Interviewer: One aspartate stands out on our target, a DUF1844 domain-containing protein from Desulfovibrionales: two tyrosines of the starting 94-residue minibinder form hydrogen bonds to it.

The target sequence is: MSEKNEEKIIVNDRRVKLDDDEPSESEARKLAEKKMAHDYEEASKNKELHFPKVDFSTFIISLSSSALVHLGEVPEPESGKTQPNLALAKHTIDVLGILEEKTKGNLTVQEEKLLRDVLFDLRMKYVQKAG

The starting binder is: SDEDYSLDELREMIEAAKEDPDKALRFYRTVFRMMFRADERAREDPEAGERARAIFNLFLEFYAFSLELRDEDPERYLRIVRARSEALAEFRRQ

In silico complex, binder last:
């Protein structure tokens, strides 16, 4: 049995450099992303904010309102006119459909129900308008 | 004109329509008329645009309420949806 293996002596200060000095590239990217998210939030704190905080439910209702306007289901708020644009309505409804697919298994019960109900309502109106 | 309601009066109409879906038709008729009138004035009155947006937000509030009913009370949901469709058809004919 050879106990005098020269491979065993190559343990300089790499452990210190490896463990303590700098994160991996993947870890450095995550730190940079966390810093950007923090800086984004800090930049907004000195502003007067006139809108409610965004959550998933208010985001879905906001998208649905755009689809309702484009379906001609409600007058446009700035003009008061009903100017249907079925292509744009379908586009917005399809965006909501992608959100339903991509968020599956990651929503609260209430969020999942809202998105399902919005899609049903909008698709029903689209079919009625397109037929 | 005498058909114009305050935002507080529209909120009262929402609460009434939440309790009785037969009152949803009156709410939708009122909202669509008031949004159209705000458009007629918007060029000369910047407050008309802000009021139209506030009225639209009340419409969205009732819309969100109606969606909550879809599973719990589908008959009320459908009555509200039909009321919206009827009011919209009437609005477009005028």
């Amino acid at each position: 049995m050879s106990e005098k293996n020269e491979e065993k002596i190559i343990v300089n200060d790499r452990r210190v450099k490896l463990d303590d000095d700098e994160p991996s590239e993947s870890e450095a990217r995550k730190l940079a992303e966390k810093k950007m998210a923090h800086d984004y939030e800090e930049a907004s704190k000195n502003k007067e904010l006139h809108f409610p905080k965004v959550d998933f439910s208010t985001f879905i209702i906001s998208l649905s309102s755009s689809a309702l306007v484009h379906l001609g289901e409600v007058p446009e708020p700035e003009s008061g006119k009903t100017q249907p644009n079925l292509a744009l309505a379908k586009h917005t409804i399809d965006v909501l459909g992608i959100l339903e697919e991509k968020t599956k298994g990651n929503l609260t019960v209430q969020e999942e129900k809202l998105l399902r109900d919005v899609l049903f309502d909008l698709r029903m109106k689209y079919v009625q308008k397109a037929g | 004109s005498d058909e114009d309601y305050s935002l507080d009066e529209l909120r009262e109409m929402i609460e009434a329509a939440k309790e009785d879906p037969d009152k949803a038709l009156r709410f939708y008729r009122t909202v669509f008329r008031m949004m159209f009138r705000a458009d007629e004035r918007a060029r000369e009155d910047p407050e008309a645009g802000e009021r139209a947006r506030a009225i639209f937000n009340l419409f969205l509030e009732f819309y969100a309420f109606s969606l909550e009913l879809r599973d719990e009370d589908p008959e009320r949901y459908l009555r509200i949806v039909r009321a919206r469709s009827e009011a919209l058809a009437e609005f477009r004919r005028q």

What surrounds that aspartate?

Designer: It is target Asp121, on a helical stretch with Lys113, Asp117 and Phe120. Nearby lie a helical patch containing Ile61, Ser65 and Leu68, and a loop running from Gly72 to Thr82. The binder faces them with helices 2, 3 and 4. Every structure and outcome here comes from computation, with nothing measured. Each trial is compared with the parent sequence, the best design up to that point.

Interviewer: The first trial changes binder Phe59 to Ala and Arg70 to Glu, both in helix 3. How does it fare?

Designer: It underperforms in silico. In the parent sequence, Phe59 rests against target Val74 and Arg70 forms a salt bridge with target Asp117. The variant cannot be placed reliably. Glutamate may repel the aspartate and alanine may leave a gap, but their effects cannot be separated here.

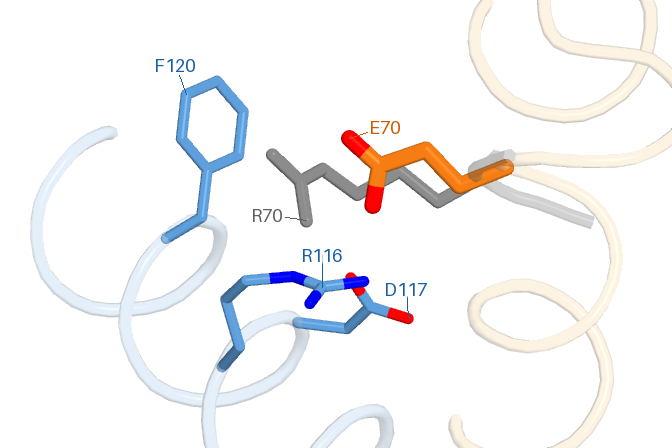
Binder Arg70 to Glu, overlaid on the parent pose, with the old side chain gray, the new one orange, and target Arg116, Asp117 and Phe120 blue. Throughout, dashed lines are the polar contacts of just the one model drawn; the text follows the consensus of the predictions, so the two can differ.

Interviewer: What about Asp39 to Leu in binder helix 2, with Arg84 to Phe in helix 4?

Designer: The calculation disfavors the pair. Asp39 lies against target Ser79, while Arg84 pairs with target Glu73. Phenylalanine cannot keep that salt bridge, a plausible cost, although the variant's position is too uncertain to show new contacts.

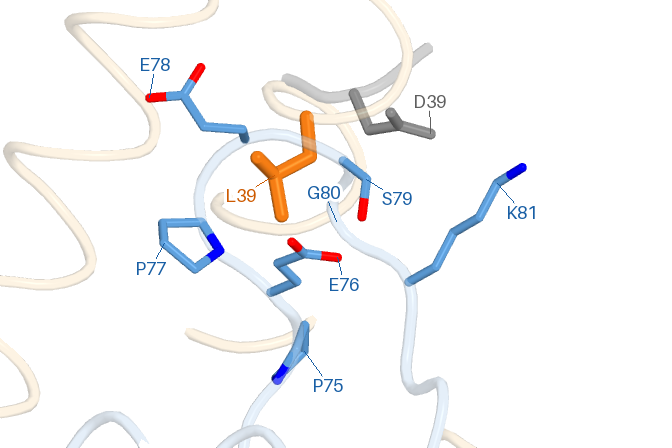
Binder Asp39 to Leu, overlaid on the parent pose beside target Pro75 through Lys81.

Interviewer: And Ala52 to Met, in the binder's third helix?

Designer: The modelled interaction gets weaker. Alanine only grazes target Pro77, and no dependable arrangement emerges with methionine. There may be too little room for a long side chain.

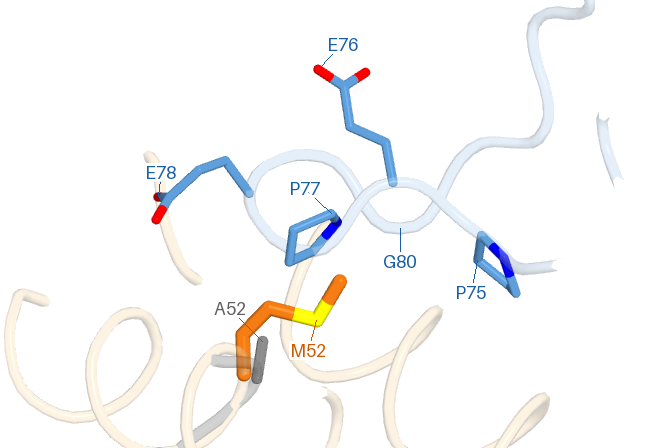
Binder Ala52 to Met, superimposed on the parent pose near target Glu76, Pro77 and Glu78.

Interviewer: Next come binder Glu68 to Ser in helix 3 and Val81 to Ser in helix 4.

Designer: This variant is predicted to bind far more tightly, and both serines enter the parent sequence. Before and after, position 68 only brushes target Lys113 and position 81 only brushes target Lys125. The contacts do not explain the gain, and neither substitution can take the credit alone.

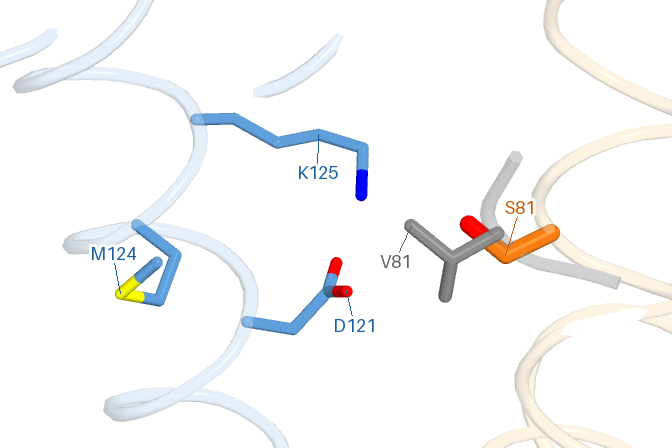
Binder Val81 to Ser, with target Asp121, Met124 and Lys125.

Interviewer: What happens with Tyr63 to Asn, in binder helix 3?

Designer: It is far inferior by the score. The tyrosine lies against target Leu68 and Asp121 and hydrogen-bonds to the aspartate. Asparagine can form hydrogen bonds too, but it probably lacks the reach and the broad ring surface. The variant has no reliable placement.

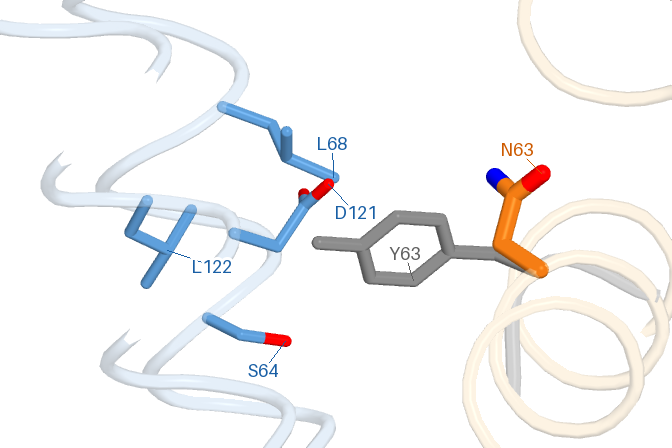
Binder Tyr63 to Asn, overlaid on the parent pose near target Ser64, Leu68, Asp121 and Leu122.

Interviewer: How about binder Tyr77 to Arg, in helix 4?

Designer: That is predicted to bind more weakly. The hydrogen bond to target Asp121 becomes a salt bridge, while binder Asp71 loses one with target Arg116. A new charge pair need not be a net gain, perhaps because charged groups are costly to pull out of water.

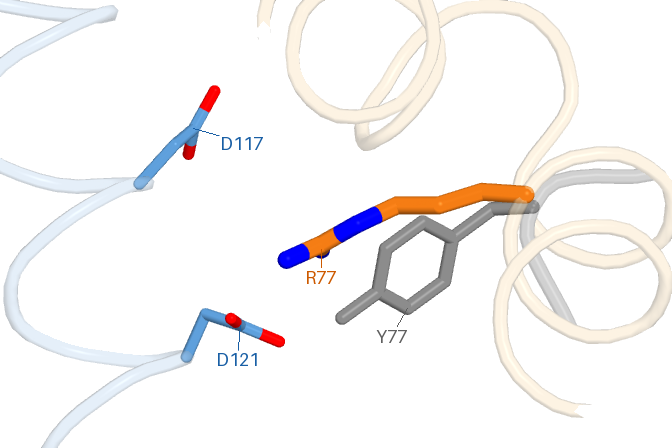
Binder Tyr77 to Arg, with target Asp117 and Asp121.

Interviewer: Suppose binder helix 3 takes both Arg53 to Val and Arg70 to Phe.

Designer: The combination underperforms in silico. Position 53 gives up a faint contact with target Glu78. Phe70 still meets target Phe120 but loses the contact and salt bridge with Asp117. Binder Asp71 also stops resting against target Lys113, while binder Phe36 and Phe91 reach target Gly80. The missing charge pair may outweigh those additions.

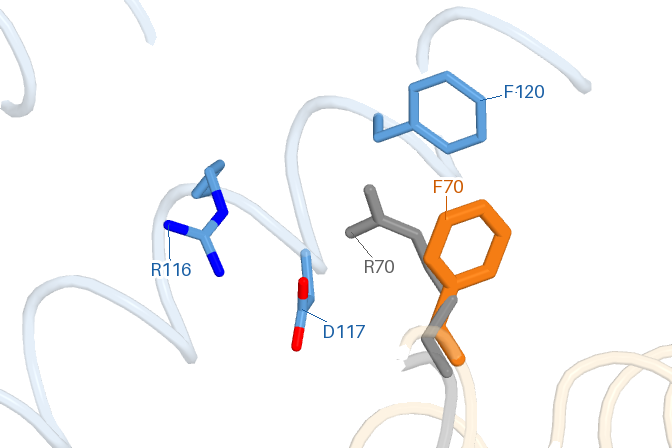
Binder Arg70 to Phe, with target Arg116, Asp117 and Phe120.

Interviewer: What does Phe56 to Tyr do in that same helix?

Designer: The modelled interaction is about unchanged, and the parent sequence keeps phenylalanine. Both rings contact target Ser65, but tyrosine loses the contact with target Pro77. The added hydroxyl seems tolerated without offering anything.

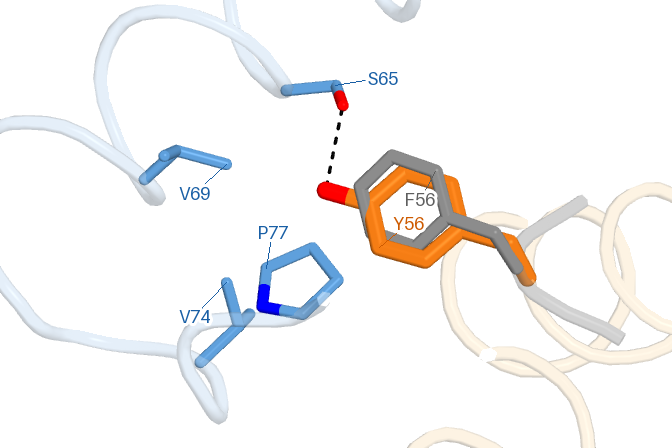
Binder Phe56 to Tyr, with target Ser65, Val69, Val74 and Pro77.

Interviewer: And binder Tyr63 to Arg, together with Arg92 to Thr in helix 4?

Designer: They are strongly disfavored by the calculation. The binder sits differently, with Arg63 against target Ala130, away from Leu68 and Asp121. Thr92 lacks the hydrogen bond that Arg92 makes to the backbone of target Gly72. Alongside the asparagine result, this suggests that Tyr63 helps set the binding orientation, though both substitutions may contribute.

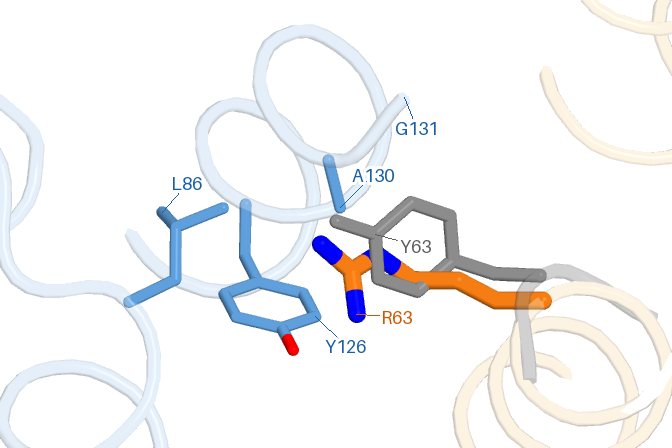
Binder Tyr63 to Arg, with the parent binder overlaid on the variant's pose near target Leu86, Tyr126, Ala130 and Gly131.

Interviewer: What about binder Arg70 to Glu on its own?

Designer: The modelled interaction gets much weaker. Arginine lies against target Phe120 and pairs with Asp117, despite the positive target Arg116 nearby. With glutamate, the complex cannot be modelled with confidence. My inference is that complementing Asp117 matters more here than complementing Arg116.

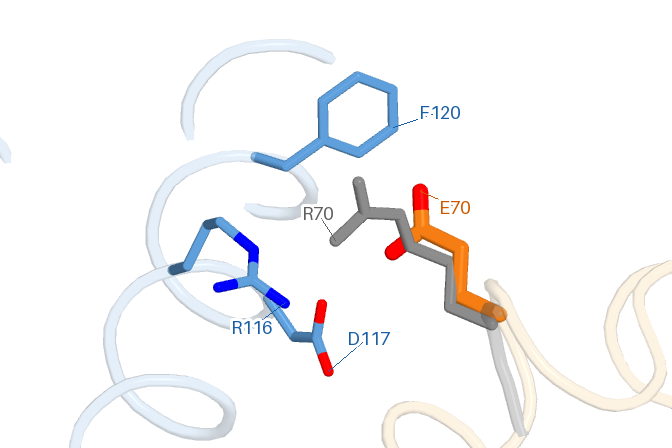
Binder Arg70 to Glu, superimposed on the parent pose beside target Arg116, Asp117 and Phe120.

Interviewer: How does binder Phe59 to Leu fare?

Designer: It outperforms the parent sequence in silico and is carried forward. Leucine keeps the contact with target Val74, so an aromatic ring appears unnecessary. Elsewhere, binder Leu88 gains target Thr82 and binder Phe91 loses target Pro75. A smaller hydrophobic side chain may let the binder settle better against the loop.

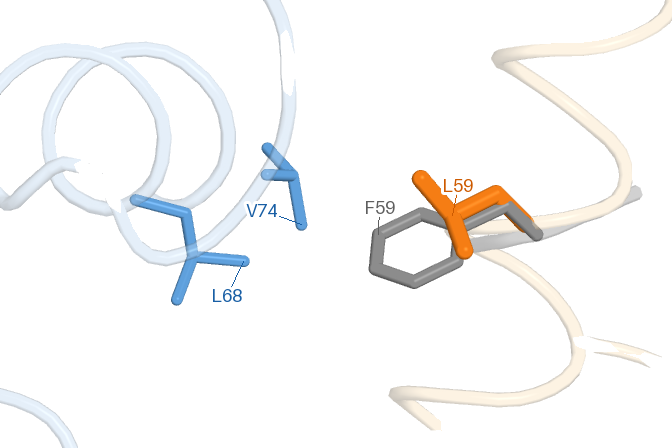
Binder Phe59 to Leu, with target Leu68 and Val74.

Interviewer: Next are Leu67 to Val and Ser68 to Asp, neighbors in binder helix 3.

Designer: That variant is predicted to bind much more weakly. Leu67 nestles among target Asp117, Val118 and Asp121, while Ser68 skims target Lys113. The new contacts are uncertain. Valine is shorter and less suited to helices, and aspartate adds negative charge near an acidic patch, so either could be responsible.

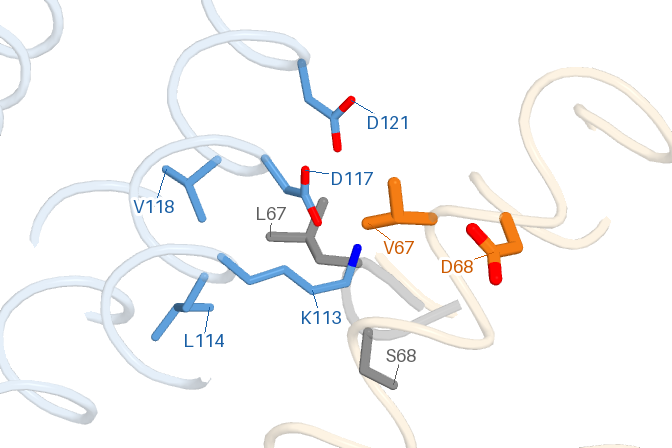
Binder Leu67 to Val and Ser68 to Asp, with target Lys113, Leu114, Asp117, Val118 and Asp121.

Interviewer: What comes of Phe36 to Arg, in binder helix 2?

Designer: It is roughly level by the score and is not kept. Phenylalanine just reaches target Gly80, and arginine finds no lasting partner. Binder Phe91 regains target Pro75 as binder Leu88 loses target Thr82. In this parent sequence, position 36 looks peripheral.

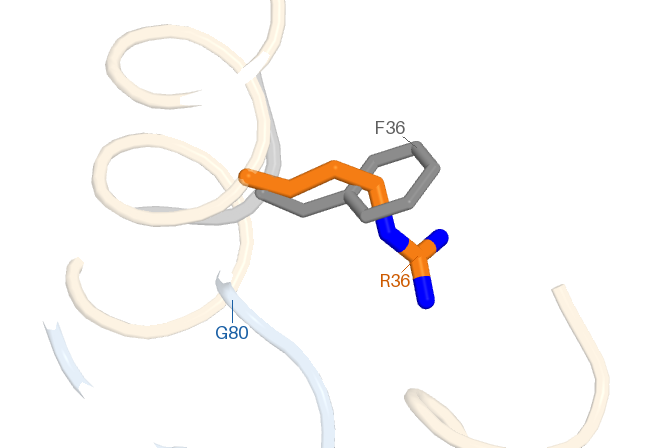
Binder Phe36 to Arg, with target Gly80.

Interviewer: And binder Asp39 to Ala, combined with Leu59 to Ile?

Designer: The calculation strongly favors them, and both join the parent sequence. Ala39 keeps the contact with target Ser79. Ile59 only grazes target Val74, and binder Phe56 loses its contact there. However, binder Phe36 now lies against target Gly80 and Lys81, and binder Arg53 against target Pro77. The loop may fit better overall, but neither substitution is tested alone.

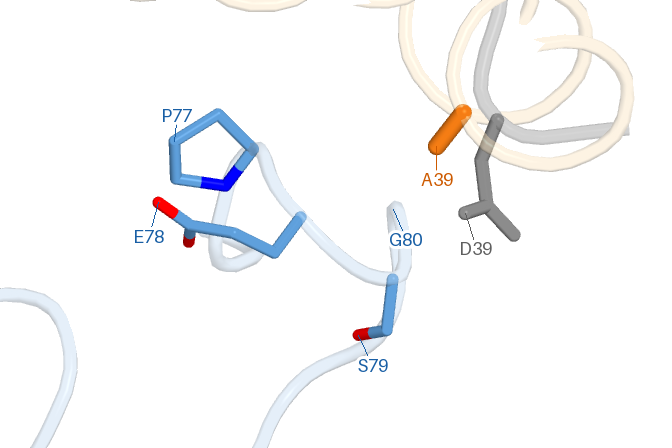
Binder Asp39 to Ala, with target Pro77, Glu78, Ser79 and Gly80.

Interviewer: What about Leu60 to His in binder helix 3, with Arg84 to Thr?

Designer: The pair underperforms by a wide margin in silico. Leucine covers target Ile61 and Ser65, whereas histidine gains a hydrogen bond to Ser65 but loses Ile61. Thr84 hardly reaches target Glu73, so that salt bridge goes. Binder Phe56 and Ile59 gain contact with target Val74, and binder Asp71 pairs with target Arg116, apparently without making up the difference.

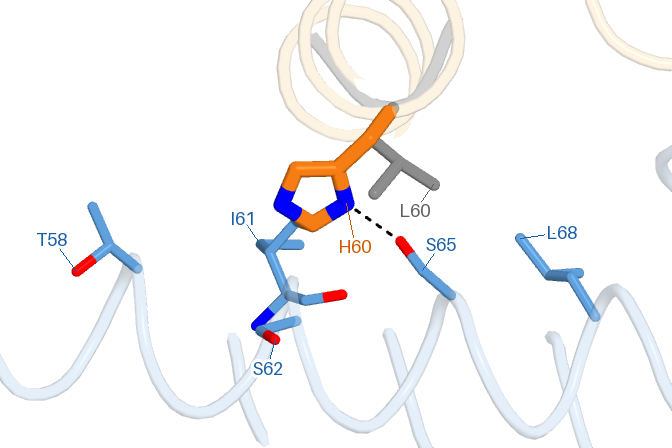
Binder Leu60 to His, with target Ile61, Ser62, Ser65 and Leu68.

Interviewer: How does Leu88 to Gly, in binder helix 4, turn out?

Designer: Predicted binding stays about the same, and leucine remains. It contacts target Glu73, Pro75 and Thr82, while glycine only skims Gly72 and Glu73. New contacts may compensate: binder Phe32 and Arg84 meet target Val74, and binder Tyr77 settles against target Asp121.

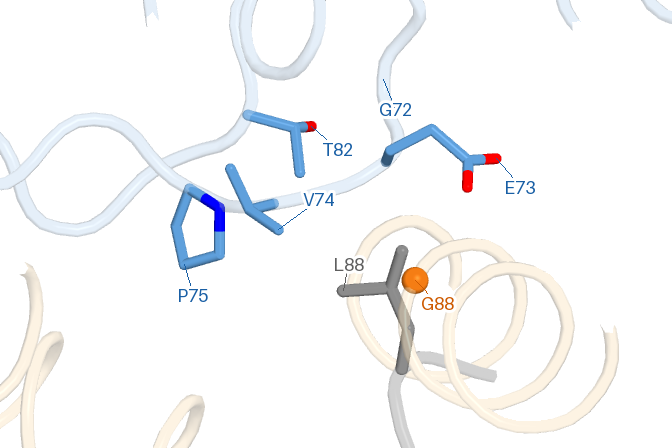
Binder Leu88 to Gly, with target Gly72 through Pro75 and Thr82.

Interviewer: Suppose the binder takes Ala39 to Arg, plus Ala64 to Trp in helix 3.

Designer: The result is far inferior by the score. Arg39 keeps target Ser79 and adds Gly80. Trp64 extends from target Ile61 to Ser64, Leu68 and Val118, and hydrogen-bonds to Ser65. Other contacts appear too, but packing is lost between binder Phe56, Leu60 and Tyr63 and target Ser65, Ile61 and Asp121, respectively. The added bulk may displace well-fitted neighbors.

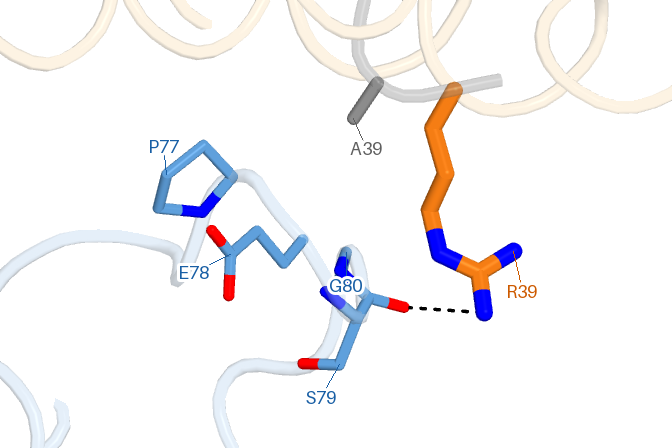
Binder Ala39 to Arg, with target Pro77 through Gly80.

Interviewer: And binder Leu67 to Met with Arg92 to Phe?

Designer: The modelled interaction becomes far weaker. Leu67 sits against target Asp117, Val118 and Asp121, while Arg92 only brushes target Thr82. No trustworthy arrangement emerges for the variant. Leucine's shape may matter, as the valine trial also suggests, but both trials include a second substitution.

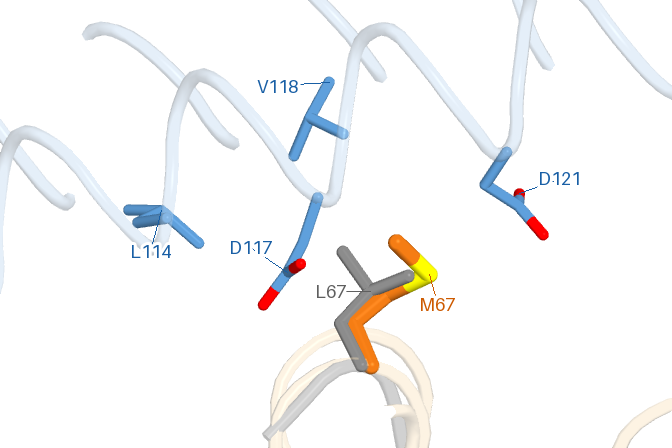
Binder Leu67 to Met, overlaid on the parent pose near target Leu114, Asp117, Val118 and Asp121.

Interviewer: Which design ranks highest overall?

Designer: The one carrying Asp39 to Ala, Phe59 to Ile, Glu68 to Ser and Val81 to Ser. It is predicted to bind far more tightly than the start, and its interface is modelled with confidence.

Its sequence is: SDEDYSLDELREMIEAAKEDPDKALRFYRTVFRMMFRAAERAREDPEAGERARAIFNLILEFYAFSLSLRDEDPERYLRISRARSEALAEFRRQ

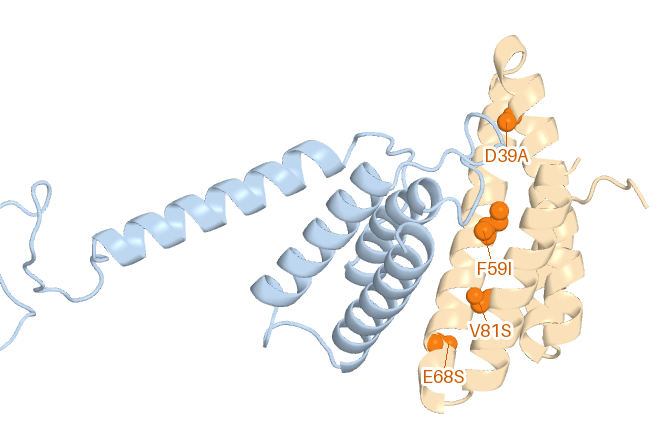
The whole final complex, with the target pale blue, the binder pale orange, and side chains that differ from the start as orange spheres.

Interviewer: So what does this target want from a binder?

Designer: Around target Asp121 and Asp117, the predictions favor hydrogen-bonding tyrosines at binder positions 63 and 77 and a salt-bridging arginine at 70, each supported by a single substitution. Paired trials suggest, less firmly, keeping leucines at 60 and 67 against the target helices, and arginine at 84 opposite target Glu73.

Toward the target loop, they favor an aliphatic side chain at binder position 59 and accept either phenylalanine or tyrosine at 56. Alanine at 39 and serines at the marginal positions 68 and 81 are favored within their pairs, while 36 and 88 each tolerate the substitution tried. The predictions argue against negative charge at 70, replacing Tyr63, methionine at 52, and adding bulk at 39 and 64 together, even when that bulk brings new contacts.